Designing a nanobody against a Fic/DOC family protein

The target is a Fic/DOC family protein from the Terrabacteria group: MPENVTTDMARLIKKYHSLPLISFEDILDFHVQFERIHPFQDGNGRVGRLIMFKECLKHNHVPFIISDDMKYFYYRGLSKWGDQNDFLLDTCLSAQDRFKNYLEYFRIEY

The starting nanobody, numbered sequentially along its chain: QVKLEESGGGSVQTGGSLRLTCAASGRTSSLITMGWFRQAPGKEREFVSGIGIYTGRTGYADSVKGRFTISRDNAKNTVDLQMNSLKPEDTAIYYCAAADYAAYLDDEDEYAYWGQGTQVTVSS

Predicted starting complex, target first:
């Protein structure tokens, strides 16, 4: 467990809010750091993914859901972030495409 | 469920160029990683190049870096391998491979779908 969770979270939030424009990759980086700091004892993954979904909406990115069939590769992507970012990026971009298909099926403009 | 078909193989002289194309058909919307492997006679199959379909991030075996270029055309569901400055040691059967997830590009065990292969022969 991180010994300085409150300090680490404050630093993360300050860095994120200092960015002039929030890219898809910036949202993923925040998400990974949130999961690594692990501020919630229970449900950290679910809270983190909910925040990520909301941050996508806030910053004009189509959101996405990590379904059960993607979970193993999503967790691998989390673990490789910083060293090889393409694992998480390809996983999340493909999940975003799946969500775009749902929006098109229900005729929701984005 | 996914079918991969390679094309563009053939014979060329040392220093020549070839362009291989891998066309994916079937349930292609789930493909996230594609790559090329090759097997020379009497040798184990080895990684050549790979690409992430969404990021476009590429990987190359050291033996082909600077000579080969992998590219994708998502509209056509194809991945191409441009092979320049070909050498006799590039002679092999080249296989296209694909995965439904973000695979380790150079790990053949990560790829679920494989083509039949196309022969590339580089003569002195």

Every structure and outcome here reflects a computer prediction of the interface, not a laboratory measurement.

What happens when the binder's CDR3 loop takes Tyr101His and Tyr104Pro?

Result: Predicted binding is stronger, and this variant becomes the parent sequence. His101 rests against target Phe73, as the tyrosine did. Pro104 keeps the contact with target Phe87 but gives up target Arg76 and a hydrogen bond to target Lys80. Proline may stiffen the loop usefully, though either substitution could supply the gain.

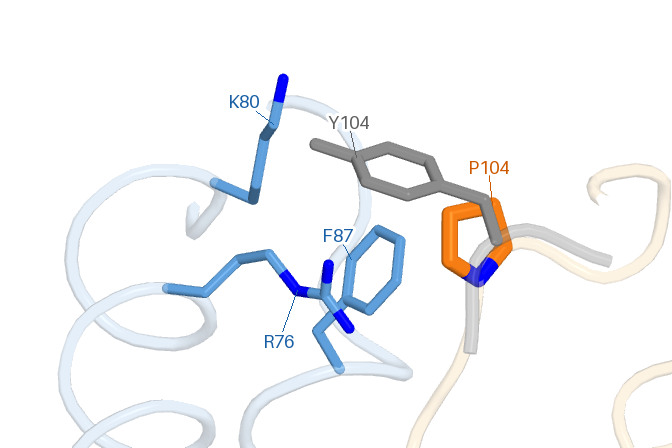
Tyr104Pro beside target Arg76, Lys80 and Phe87, with the old side chain gray, the new one orange and target residues blue. Only one of the repeated predictions is pictured each time, with dashes for its possible hydrogen bonds; the text counts only contacts that most of the models share.

How do Gly52Phe in CDR2 and Glu110Arg in CDR3 fare?

Result: Predicted affinity decreases sharply, and no reliable binding position emerges. In the parent, Gly52 grazes target Asp90, and Glu110 forms a salt bridge with target Arg76. A ring may crowd the first site, while arginine would bring like charges together at the second.

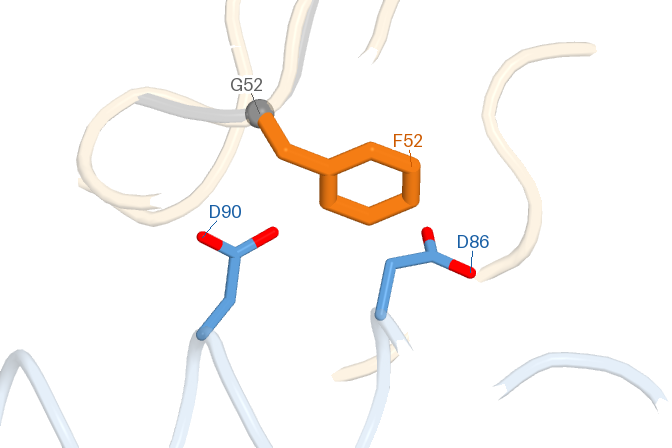
Gly52Phe overlaid on the parent pose, near target Asp86 and Asp90.

What about Tyr54Asp in CDR2 with Ala103Pro in CDR3?

Result: Predicted binding is much weaker, with the binder's placement uncertain. Tyr54 lies against target Asp90, Leu93, Ser94 and Asp97, hydrogen bonding to both aspartates. Another aspartate would probably be repelled there. Ala103 only brushes target Arg76 and Phe87, but proline could distort its loop.

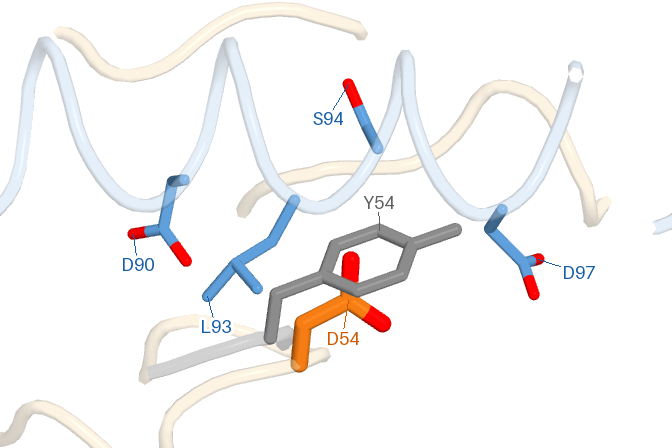
Tyr54Asp overlaid on the parent pose, near target Asp90, Leu93, Ser94 and Asp97.

What follows from Tyr54Leu and Glu110Tyr?

Result: The pair is computed to be unfavorable, and the binder sits differently. Leu54 meets target Asp86, Phe87 and Asp90 and makes a backbone hydrogen bond to target Arg76. Tyr110 finds no lasting partner, so the former salt bridge is gone.

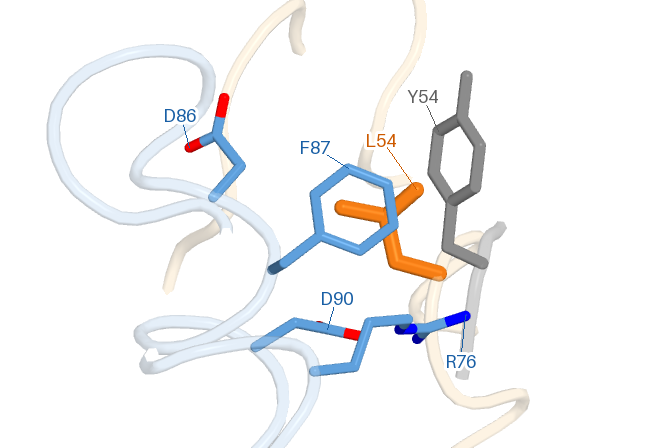
Tyr54Leu with the parent overlaid on the new pose, near target Arg76, Asp86, Phe87 and Asp90.

How does the binder respond to Arg57Ser in CDR2 with Glu110Lys?

Result: Predicted binding is greatly reduced, leaving no dependable pose. The substitutions remove the charges behind the salt bridges from binder Arg57 to target Asp86 and from binder Glu110 to target Arg76. Lysine may also repel that target arginine.

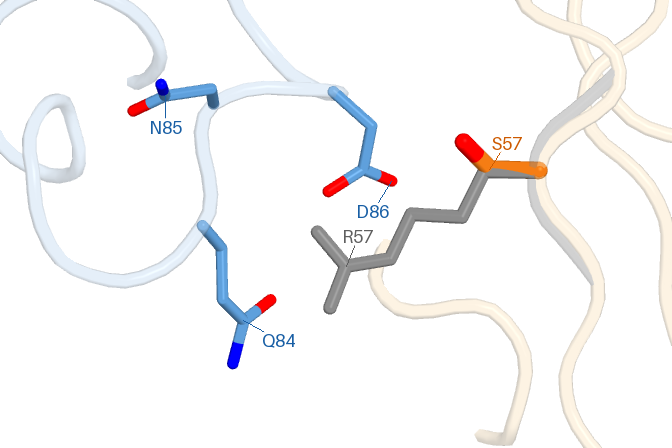
Arg57Ser overlaid on the parent pose, near target Gln84, Asn85 and Asp86.

What do Tyr54Phe, Pro104Ser and Glu110Asp do together?

Result: Predicted affinity decreases steeply, and the pose is uncertain. Phenylalanine lacks the hydroxyl that likely bonds to target Asp97, serine offers target Phe87 less nonpolar surface, and aspartate may fall short of target Arg76. Chemically similar side chains need not be interchangeable.

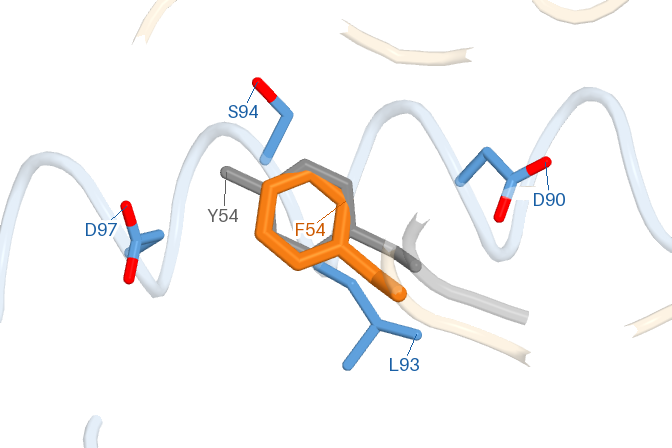
Tyr54Phe beside target Asp90, Leu93, Ser94 and Asp97.

Where does Tyr54Trp lead when paired with Ala102Val in CDR3?

Result: The variant is computed to be strongly unfavorable and cannot be placed reliably. Ala102 sits against target Phe87 and makes a backbone hydrogen bond to target Arg76, a close approach that branched valine may obstruct. Tryptophan may also fit the tyrosine's site poorly.

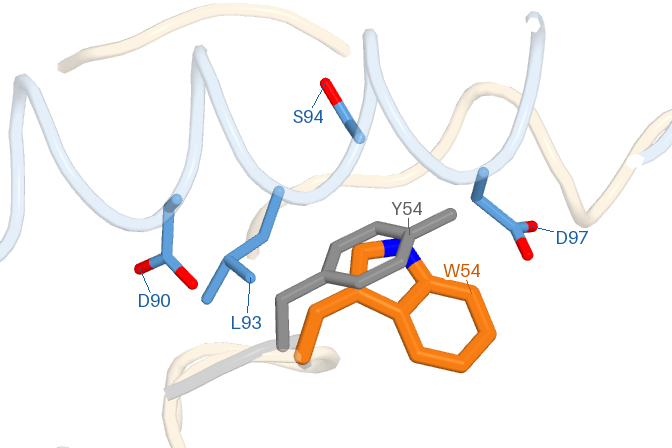
Tyr54Trp overlaid on the parent pose, near target Asp90, Leu93, Ser94 and Asp97.

What if Ile32Ser in CDR1 joins Pro104Val and Glu110Met?

Result: Predicted binding is far weaker, without a trustworthy pose. Serine would offer less surface than Ile32 presents to target Asp90 and Ser94. Valine lacks proline's backbone restraint beside target Phe87, and neutral methionine cannot form a salt bridge with target Arg76.

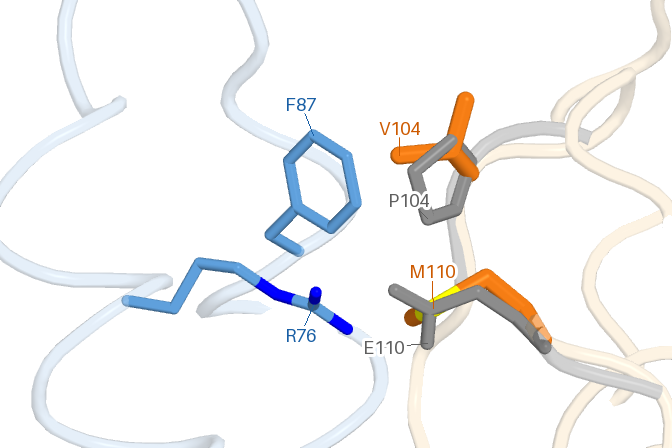
Pro104Val and Glu110Met overlaid on the parent pose, near target Arg76 and Phe87.

How do Ser30Ile and Ile32Val in CDR1 fare with Ala112Leu in CDR3?

Result: Predicted affinity increases, and all three enter the parent sequence. The smaller Val32 still touches target Asp90 but no longer target Ser94. Binder positions 30 and 112 make no consistent target contact before or after, so the contacts do not explain the gain.

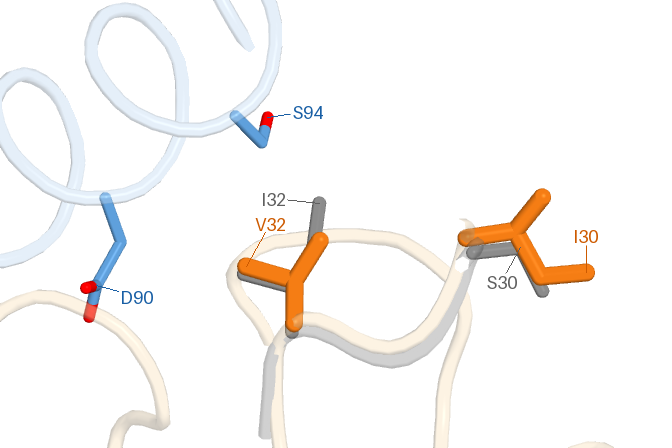
Ile32Val and Ser30Ile, shown with target Asp90 and Ser94.

What comes of Gly52Lys with Tyr54His?

Result: Predicted binding is greatly reduced, even though Lys52 forms salt bridges with target Asp86 and Asp90. His54 keeps target Leu93 and Asp97 but loses target Asp90 and Ser94, and binder Thr55 no longer packs against target Asp90. The new charge pairs apparently cannot make up for the disturbed fit.

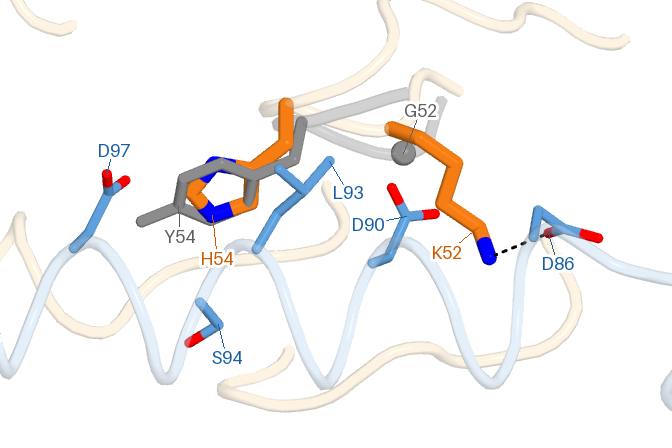
Tyr54His and Gly52Lys beside target Asp86, Asp90, Leu93, Ser94 and Asp97.

What is the effect of Ser29Leu in CDR1 with Arg57His?

Result: Predicted binding is essentially unchanged, and the parent sequence stays. Leu29 skims target Asp97 and Asn101, where serine skimmed only the latter. His57 still leans on target Asp86 without the salt bridge, suggesting that this charge pair is dispensable.

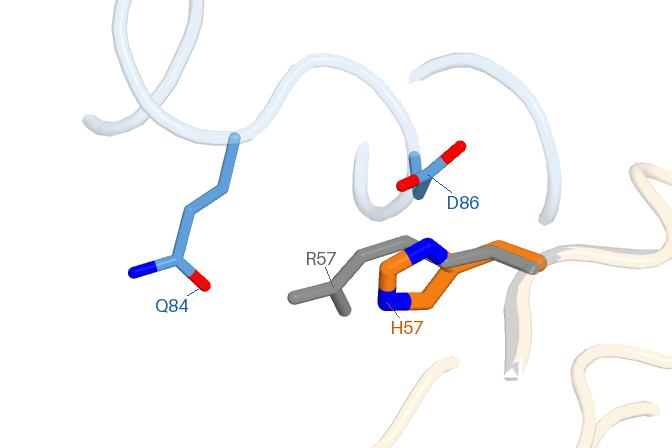
Arg57His beside target Gln84 and Asp86.

How does CDR3 respond to His101Phe, Ala102Val and Pro104Arg?

Result: Predicted affinity decreases greatly, and no clear pose emerges. Phenylalanine could plausibly replace histidine against target Phe73. However, valine may crowd target Phe87, and arginine trades proline's compact ring for a flexible, positive side chain near target Arg76.

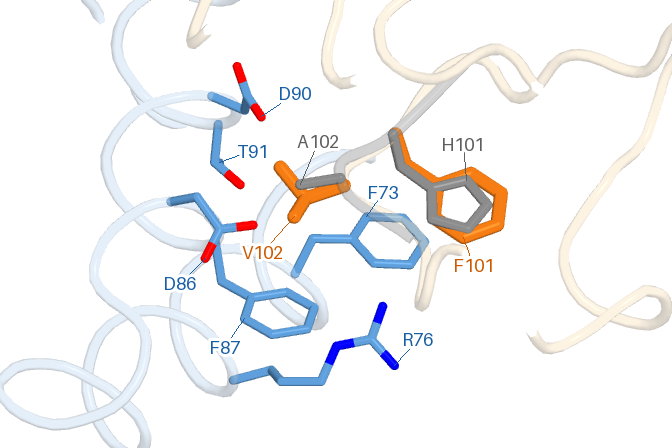
Ala102Val and His101Phe overlaid on the parent pose, with target residues including Phe73, Arg76 and Phe87.

What happens with Thr55Met in CDR2 and Asp109Ser in CDR3?

Result: Predicted binding is improved, and both join the parent sequence. Met55 retains threonine's contacts with target Asp86, Leu89 and Asp90, including the backbone hydrogen bond, and also reaches target Leu93. Target Asp90 loses its other hydrogen bond with binder position 55 and its backbone hydrogen bond with binder Tyr54. Added nonpolar packing may outweigh these losses, though Asp109Ser could contribute despite having no stable target contact.

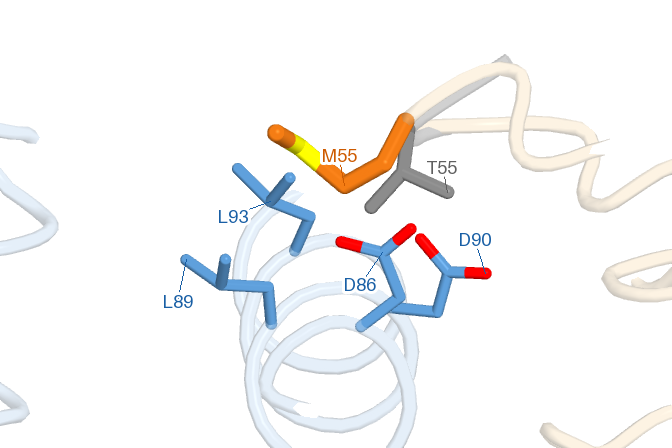
Thr55Met beside target Asp86, Leu89, Asp90 and Leu93.

What about Pro104Thr together with Glu110Tyr?

Result: This pair is computed to be highly unfavorable, with no reliable placement. It removes both the proline ring against target Phe87 and the negative charge facing target Arg76, and either loss could unsettle CDR3.

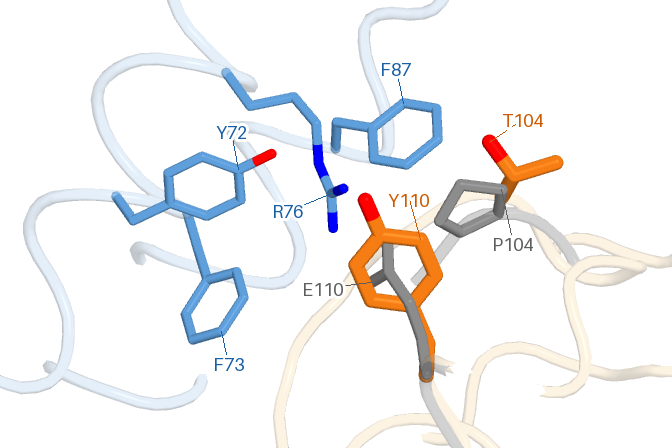
Pro104Thr and Glu110Tyr overlaid on the parent pose, near target Tyr72, Phe73, Arg76 and Phe87.

How do Tyr54Gln, Ala103Ser and Glu110Gln fare?

Result: Predicted binding is much weaker, and the pose is unresolved. Glutamine can hydrogen bond, but it supplies neither tyrosine's ring against target Leu93 nor glutamate's charge beside target Arg76. The effect of serine at the interface's edge cannot be separated from these.

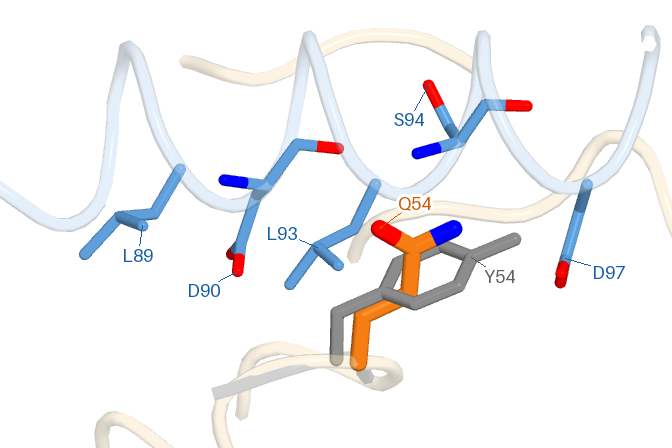
Tyr54Gln overlaid on the parent pose, near target Leu89, Asp90, Leu93, Ser94 and Asp97.

What do Ala103His and Glu110Gln yield?

Result: Predicted affinity decreases sharply, and the binder's position is uncertain even with Tyr54 intact. Losing the salt bridge to target Arg76 is a plausible cause, although histidine may also be too bulky where alanine just reaches target Arg76 and Phe87.

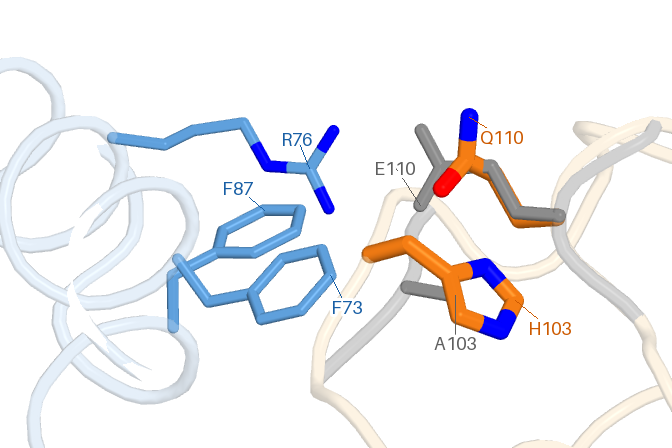
Ala103His and Glu110Gln overlaid on the parent pose, near target Phe73, Arg76 and Phe87.

The best design overall carries Ser30Ile, Ile32Val, Thr55Met, Tyr101His, Tyr104Pro, Asp109Ser and Ala112Leu. Its predicted binding is far stronger than the starting nanobody's, and its interface is modelled with confidence.

Its sequence is: QVKLEESGGGSVQTGGSLRLTCAASGRTSILVTMGWFRQAPGKEREFVSGIGIYMGRTGYADSVKGRFTISRDNAKNTVDLQMNSLKPEDTAIYYCAAADHAAPLDDESEYLYWGQGTQVTVSS

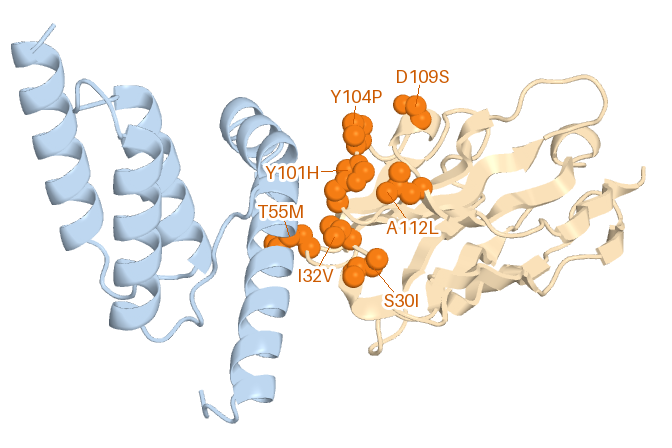
The final complex, with the target pale blue, the binder pale orange and side chains that differ from the start as orange spheres.

Against this helical target surface, the predictions favor a binder that grips mainly through CDR2 and CDR3. In CDR2, they favor Tyr54, which covers target Asp90, Leu93 and Ser94 and hydrogen bonds to target Asp97, alongside a long nonpolar Met55 reaching target Leu89 and Leu93. Binder position 57 rests on target Asp86 and appears not to need a salt bridge. From CDR1, nonpolar Val32 adds contact with target Asp90.

In CDR3, they favor a ring such as His101 against target Phe73, compact Ala102 and Pro104 against target Phe87, and negatively charged Glu110 paired with target Arg76.

The predictions argue against replacing binder Tyr54 or Glu110, or enlarging binder Gly52, Ala102 or Ala103. Every variant that does so fares worse, although each carries more than one substitution, so these preferences remain inferences.